# Editing an antibody Fv against a glutathione peroxidase

The target was glutathione peroxidase from Xanthomonadaceae.

Target sequence: MSDTPPDRLAVNPQSPFHDADVLARGVGVRFNGIERDDVEEYSVSEGWIRVQAGKARDRRGNPMTLKLKGTVEPYFLAAK

Starting Fv, numbered sequentially along each chain: VH: QVQLQQSGSEMARPGASVKLPCKASGDFITSNAIHWVKQRHGHGPEWIGNIYPADGDTNYAEKFKNKVTLTVDRSSRTVYMHLSRLTSEDSAVYYCTRSHGLSGLQYWGQGTSLTVSS VL: DILMTQTPLSLPVSLGDQASISCRSSQNLVDDEGYTYLEWYLQRPGQSPKLLIYKGTLRASGVPDRFSGSGSGTDFTLKISRVEAEDLGIYYCFQSFQTPQTFGGGTKLEIK

Folding the sequences together gives this model.
């Protein structure tokens, strides 16, 4: 079993980076050295996280997300 | 262990106002909101509204817009729920909770029991 | 407002039974990117609600694999494969798609 989460991971089941088995283990993310609990997708190699855009909604009223560029360090919660 | 700390009990008289704290530990500055939930004894929970600690932005259920104001003090890592013009209908347990992302971790405060009586 | 309708209101079981709880939303809870804004909670007597399932199907951290969520759109199901004593309490579905966010009316899982 891998000691680190994959390079890229998404909660969106339509994403090619969705992995329900990995997500079920619990994955935490440090972003720029700070633990974040609001991450919905990340890429370590590309250096970004995707988070909810707060109150922002698209023109149809749907929730929106934002990409934030930075240093990404995912980890399994059980190992912590 | 506890990520969100609330007062245990508050008492108030009808017509008064109270200010209920929800103090976060750990990393407070996220895009995820702090939500507030009301639960009267013997009833299901009811969503009041939320506040985004990063920018102070708020959303309220219409029922609570003239009753509740949510604020944040970032320096103390505390969100406050202000309740005004209290009546016996406001007697309930009030929970704060934090939204979550892919971590699957969610923390709830232990709840504040508010009693409004003369 | 999005109405969340749960069935049944009460679900009597014996320990070890499979249990199935239904939740129907009055509007689609899936956004254009495929995210489902549906959660399941358990509230035991005297406790705050505990998250079991988020994004419709994902188990929250520390939740046993006997809990599973399924469904999409407006129809959602929570299943418990083998009920244990610690699973007794009131189950709520919850939508975070639209303000106001709303809970279902609850389903009490109790011993026959």

Every structure and outcome here reflects a computer prediction of the interface, and none was measured in a laboratory.

## Heavy-chain N32S and L102F

Heavy-chain N32, in CDR-H1, hydrogen-bonded to the backbone of target D37 and lay against D38. In CDR-H3, L102 sat among target L9, V11, L23, V39, E40 and Y42. With serine and phenylalanine in their places, the modelled interaction got weaker. The candidate could not be placed reliably, leaving the cause unclear, and the starting design remained the parent sequence.

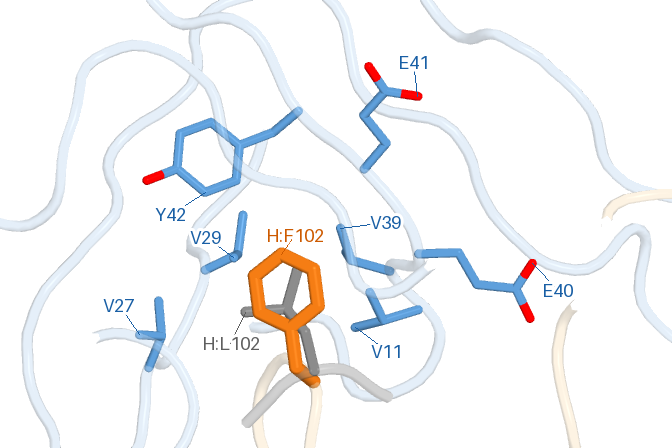
Heavy-chain L102F near target V39 and Y42, with the old side chain gray, the new one orange and target residues blue. These views use one predicted model apiece and draw its polar contacts as dashes; the text follows the consensus of the predictions, so the two can differ.

## Heavy-chain S31W, N32D and L102F

This candidate repeated L102F, made N32 an aspartate and put tryptophan in place of S31, which had hydrogen-bonded to target D38 and Q52. It was a poorer predicted binder, again with an uncertain position, and was dropped. Bulk and negative charge beside target D37 and D38 were plausible liabilities.

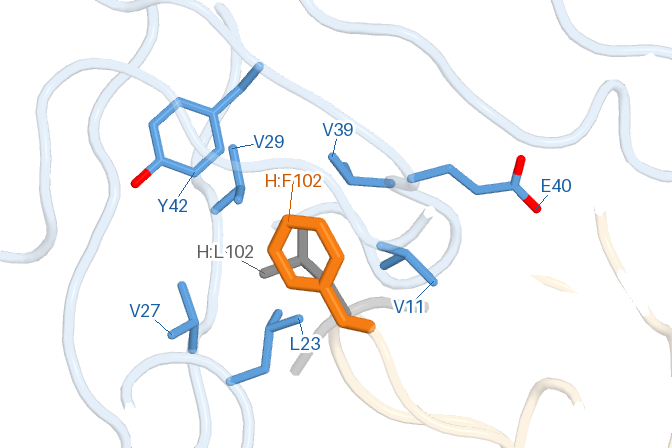
Heavy-chain L102F with target L23, V27, V39 and Y42.

## Heavy-chain G101N and L102F, light-chain D32S

Alongside L102F, asparagine replaced heavy-chain G101, which had made a backbone hydrogen bond with target D37. Serine replaced light-chain D32, which had bonded to target R60 and N62 but lay near the like-charged D58.

Predicted affinity was higher, and this became the parent sequence. N101 hydrogen-bonded to the backbone of target V27 and of R36 through V39, F102 added V27 to the leucine's contacts, and light-chain S32 only grazed D58. Heavy-chain I29 also settled against target E35, R36 and D37. An amide both donates and accepts hydrogen bonds, which probably suited the exposed backbone, though the edits shared the credit.

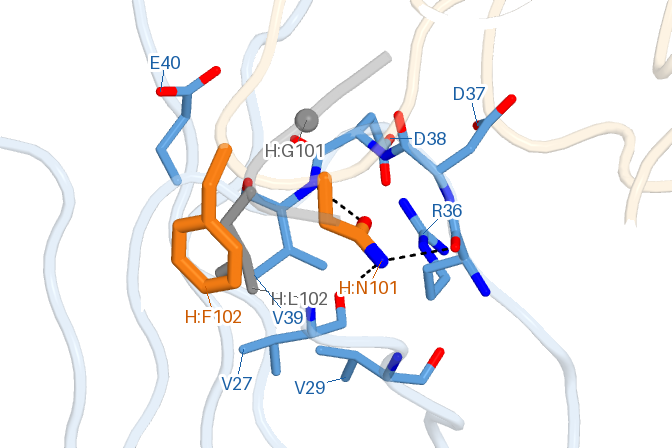
Heavy-chain G101N and L102F beside target V27 and R36 through E40.

## Heavy-chain N32T, light-chain R59K

Heavy-chain N32 now touched target D37 and D38, while light-chain R59 just brushed A24. The swaps to threonine and lysine were predicted to impair binding severely and were discarded. No dependable arrangement emerged, so contacts could not explain the loss.

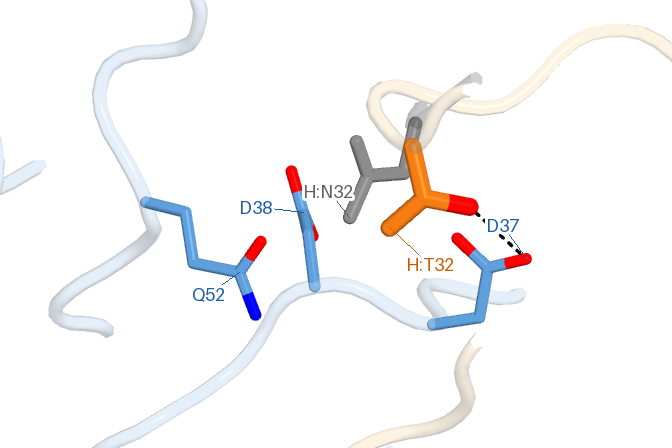
Heavy-chain N32T near target D37, D38 and Q52.

## Heavy-chain S99K and F102M

Heavy-chain S99 hydrogen-bonded to the backbone of target D37, and F102 filled the largely hydrophobic patch around V39. With lysine and methionine there, the modelled interaction got stronger, and both were carried forward.

K99 scarcely reached D37, and M102 kept only target L9, V27, V39 and Y42, although heavy-chain S31 and N32 gained contacts with D38 and D37. Positive charge near this acidic stretch may have helped, but the contacts gave no clear explanation.

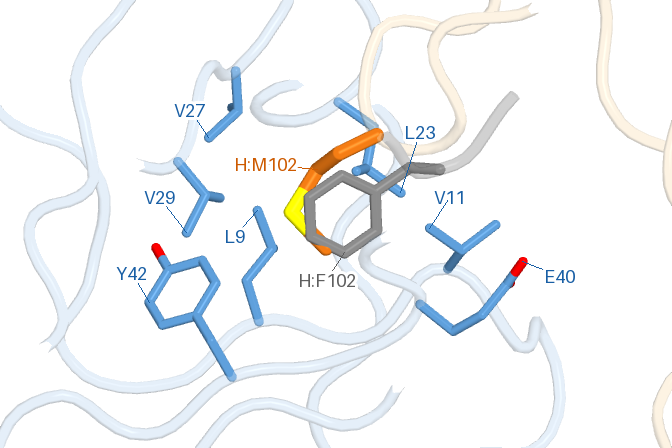
Heavy-chain F102M among target L9, L23, V27 and Y42.

## Heavy-chain H100F and M102F

Both heavy-chain H100, which rested on target D37, and M102, in the hydrophobic patch, became phenylalanine. The result was a much poorer predicted binder and was not kept.

F100 reached target V27, G28 and L77, and F102 regained its broad contacts, but the Fv shifted and heavy-chain I29 left target E35 through D37. The rings may have fitted here only at the expense of CDR-H1.

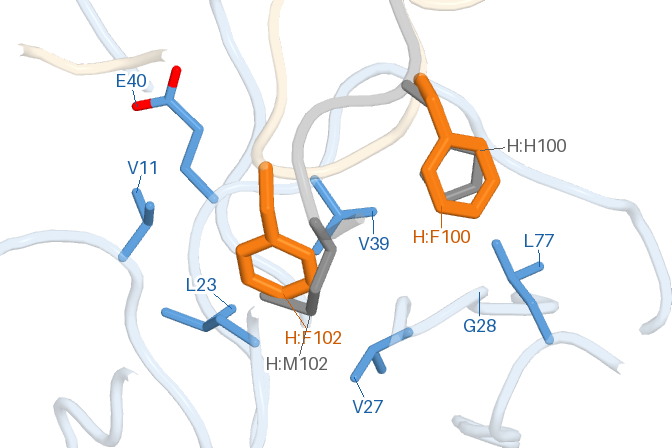
Heavy-chain H100F and M102F with target V27, G28, V39 and L77.

## Heavy-chain I29L, light-chain S32L

Leucine replaced both heavy-chain I29, which lay along target E35 through D37, and light-chain S32, which skimmed D58. Predicted affinity was lower, so the parent sequence stood. Light-chain L32 leaned on target R60, but heavy-chain L29 held no consistent contact. Isoleucine's branching near the backbone may have suited that loop better.

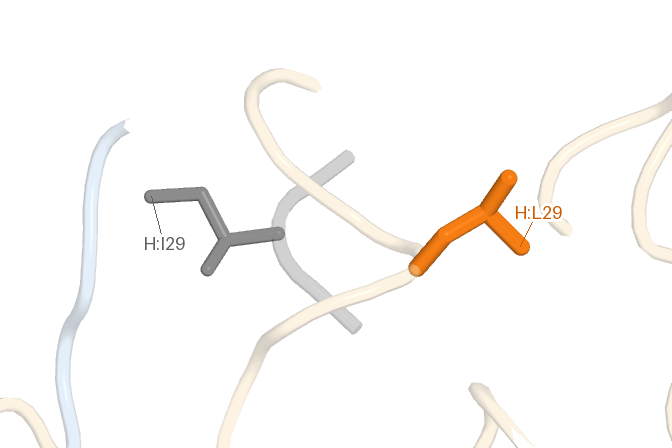
Heavy-chain I29L, with the earlier binder overlaid on the new pose and no target residue close enough to draw.

## Heavy-chain N101Y and M102L, light-chain S32D

In this parent sequence, heavy-chain N101 bonded to target D37 and E40, M102 occupied the hydrophobic patch, and light-chain S32 hardly met the target. Changing them to tyrosine, leucine and aspartate was predicted to diminish binding sharply, and the candidate was set aside.

Y101 lay against target E40 without the hydrogen bond, while L102 kept methionine's neighbours. Light-chain D32 recovered its bonds to target R60 and N62 but again faced D58, and light-chain contacts with target T65 and Q52 disappeared. These lost bonds and the repulsion could each have contributed.

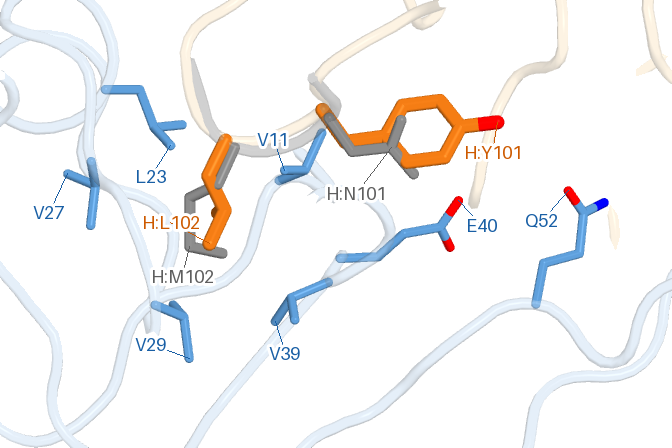
Heavy-chain N101Y and M102L near target V27, V39, E40 and Q52.

## Heavy-chain N59D, light-chain Y35K and L58M

Heavy-chain N59 touched target K55. Light-chain Y35 covered target N12, E40 and T65, and L58 met P13 and H18. Predicted affinity was essentially unchanged by the three edits, and the parent sequence was retained.

D59 formed a salt bridge with target K55, K35 kept only N12, and M58 contacted H18, A20 and L23. The Fv also moved, trading heavy-chain I29's contacts for others through D27 and T30. Gains and losses apparently cancelled.

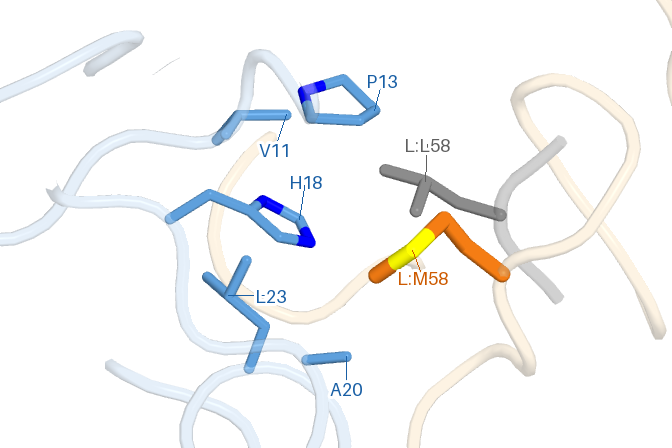
Light-chain L58M near target P13, H18, A20 and L23.

## Heavy-chain M102Y, light-chain Y54D

Tyrosine replaced heavy-chain M102 in the hydrophobic patch, and aspartate replaced light-chain Y54, a framework residue at the fringe of target V11. The modelled interaction got far weaker, with no trustworthy placement, and neither edit was kept. Burying a hydroxyl or putting charge near V11 could have been costly.

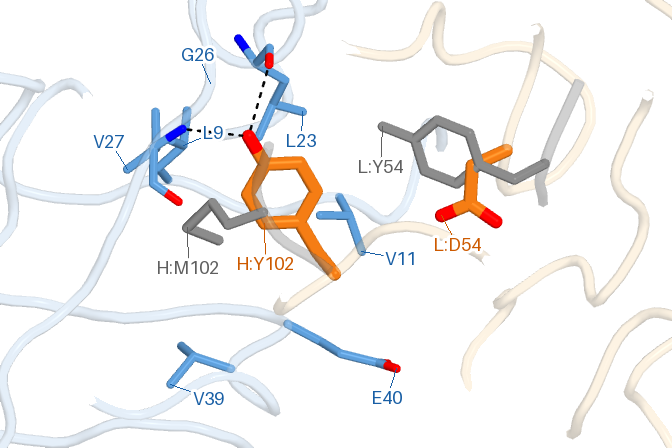
Heavy-chain M102Y and light-chain Y54D with target L9, V11, L23 and V39.

## Heavy-chain N32S, H100F and M102F

The phenylalanine pair returned, replacing H100 on target D37 and M102 in the patch, now with serine for heavy-chain N32, which lay against target D37 and D38. This was a better predicted binder and became the parent sequence.

S32 hydrogen-bonded to D37, F100 spanned target V27, G28, D37 and L77, and F102 filled the patch. Heavy-chain K99 and D55 gained salt bridges to target E40 and K55. Only N32S separated this candidate from the earlier H100F and M102F one, so the smaller residue probably let CDR-H1 and both rings fit together. Its value seemed to depend on context, since N32S with L102F had lowered the starting design's predicted affinity.

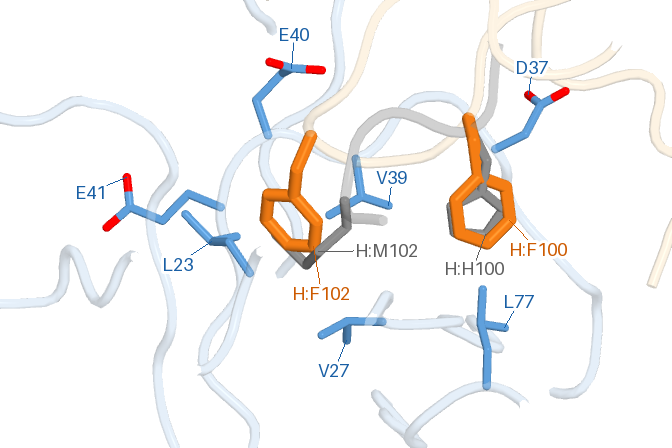
Heavy-chain H100F and M102F with target V27, D37, V39 and L77.

## Heavy-chain F100Y, light-chain D31N

Heavy-chain F100, lying between target V27, G28, D37 and L77, gained a hydroxyl. Light-chain D31, in marginal contact with target P63, became asparagine. The pair was predicted to boost binding and was carried forward.

Y100 kept all of those neighbours but V27, N31 hydrogen-bonded to the backbone of P63, and heavy-chain D57 regained a salt bridge with target K55. Asparagine can donate to a backbone carbonyl where charged aspartate cannot, a plausible advantage, although neither edit was tested alone.

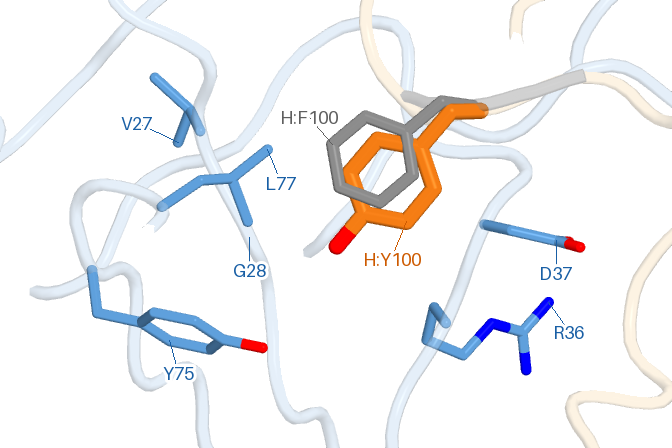
Heavy-chain F100Y near target G28, D37, Y75 and L77.

## Heavy-chain Y100R and N101G

Heavy-chain Y100 rested on target G28, D37 and L77, while N101 bonded to the backbone of V27 and R36 through V39. With arginine and glycine, predicted affinity was far lower, and the parent sequence stayed. Both residues made only glancing contact, so losing the ring's packing and the amide's bonds was the likely cause.

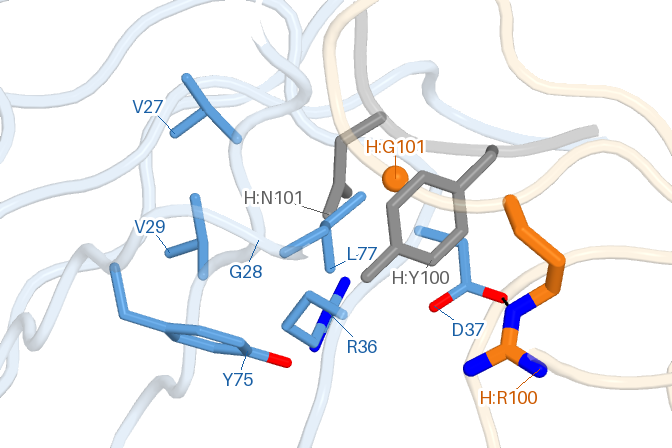
Heavy-chain Y100R and N101G beside target V27, G28, D37 and L77.

## Heavy-chain N101Y and F102L, light-chain Y35I

These edits altered the backbone-binding N101, the patch-filling F102 and light-chain Y35, which touched target V11, N12 and T65. They were predicted to impair binding greatly and were rejected.

Y101 lay on target D38 and E40 without asparagine's hydrogen bonds, L102 lost L23 and E40, and I35 reached only N12. Heavy-chain K99 also lost its salt bridge. Tyrosine was probably too large for the niche asparagine had occupied.

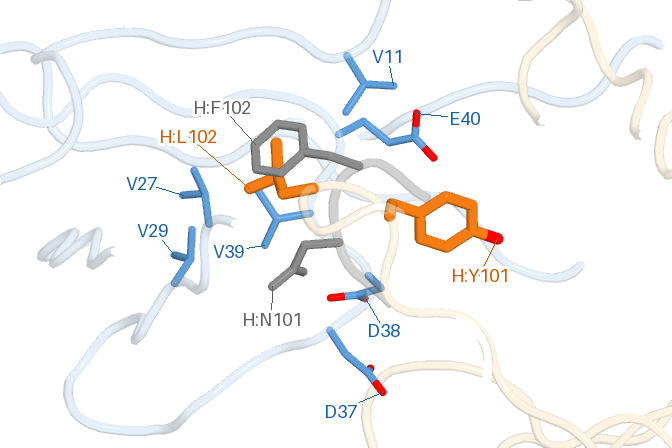
Heavy-chain N101Y and F102L near target V27, D38, V39 and E40.

## Heavy-chain N101H and F102G, light-chain N31L

Histidine replaced N101 at the target backbone, glycine replaced F102 in the patch, and leucine replaced light-chain N31, the partner of target P63. This much poorer predicted binder had no well-defined position and was dropped. Emptying the patch while removing both amides probably left too little to anchor it.

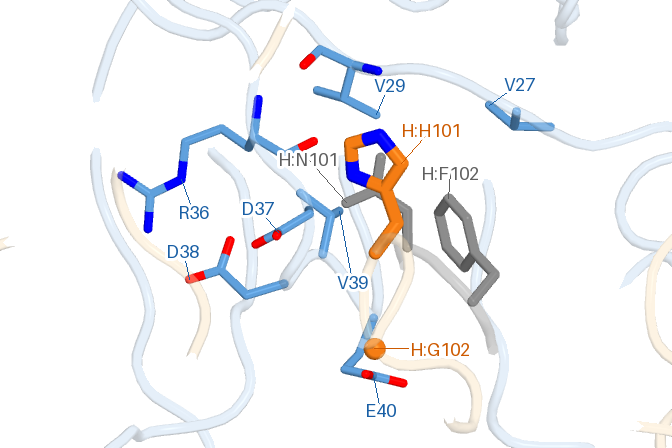
Heavy-chain N101H and F102G, overlaid on the earlier design's pose, near target V27, D37 and V39.

## Light-chain Y35L and F97V

Light-chain Y35 lay on target V11, N12 and T65, and F97 on N62 and P63. With leucine and valine, the modelled interaction got weaker, and the parent sequence was kept.

L35 traded target T65 for E40, while V97 lost N62 and made a backbone hydrogen bond to Q52. The Fv shifted, pulling heavy-chain I29 off target R36 and D37. The broader aromatic side chains may have steadied its orientation.

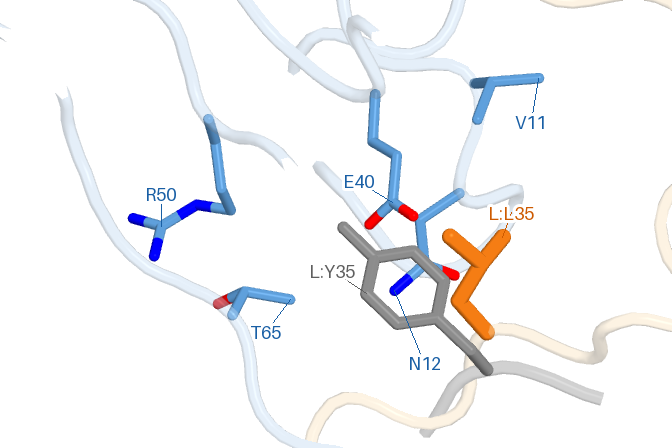
Light-chain Y35L near target V11, N12, E40 and T65.

## The best design and what the predictions favor

The best design was the candidate that introduced heavy-chain F100Y and light-chain D31N. It was a far better predicted binder than the start, with a confidently modelled interface. In all, it carried heavy-chain N32S, S99K, H100Y, G101N and L102F, plus light-chain D31N and D32S.

Final sequence: VH: QVQLQQSGSEMARPGASVKLPCKASGDFITSSAIHWVKQRHGHGPEWIGNIYPADGDTNYAEKFKNKVTLTVDRSSRTVYMHLSRLTSEDSAVYYCTRKYNFSGLQYWGQGTSLTVSS VL: DILMTQTPLSLPVSLGDQASISCRSSQNLVNSEGYTYLEWYLQRPGQSPKLLIYKGTLRASGVPDRFSGSGSGTDFTLKISRVEAEDLGIYYCFQSFQTPQTFGGGTKLEIK

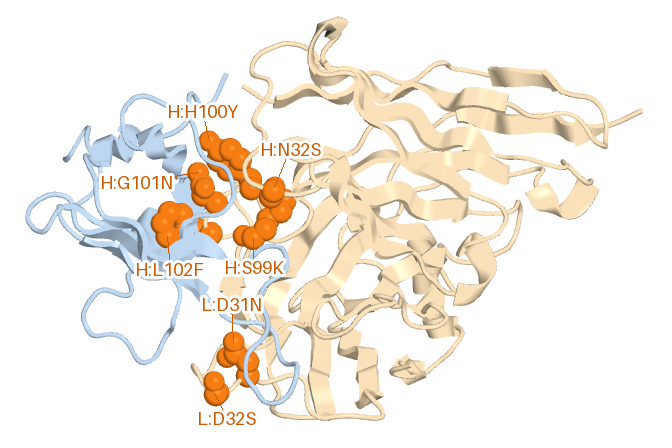
The final complex, with the target pale blue, the binder pale orange and side chains that differ from the start as orange spheres.

The predictions favored an interface centred on CDR-H3. Heavy-chain 102 suited a hydrophobic side chain, phenylalanine or in one setting methionine, against target L9, V27, V39 and Y42. Position 101 suited asparagine, bonding to the backbone around target D37. Position 100 suited an aromatic ring near target G28 and L77, when paired with a small serine at heavy-chain 32.

Around this core, the favored design paired heavy-chain R98 and K99 with target D37 and E40, and heavy-chain D55 and D57 with target K55. It kept heavy-chain I29, neutral polar residues at light-chain 31 and 32, and aromatics at light-chain 35 and 97.

The predictions argued against replacing heavy-chain N101, putting glycine or tyrosine at 102, or adding acidic residues near target D37 and D58. Those edits always came with others, so each warning remained an inference.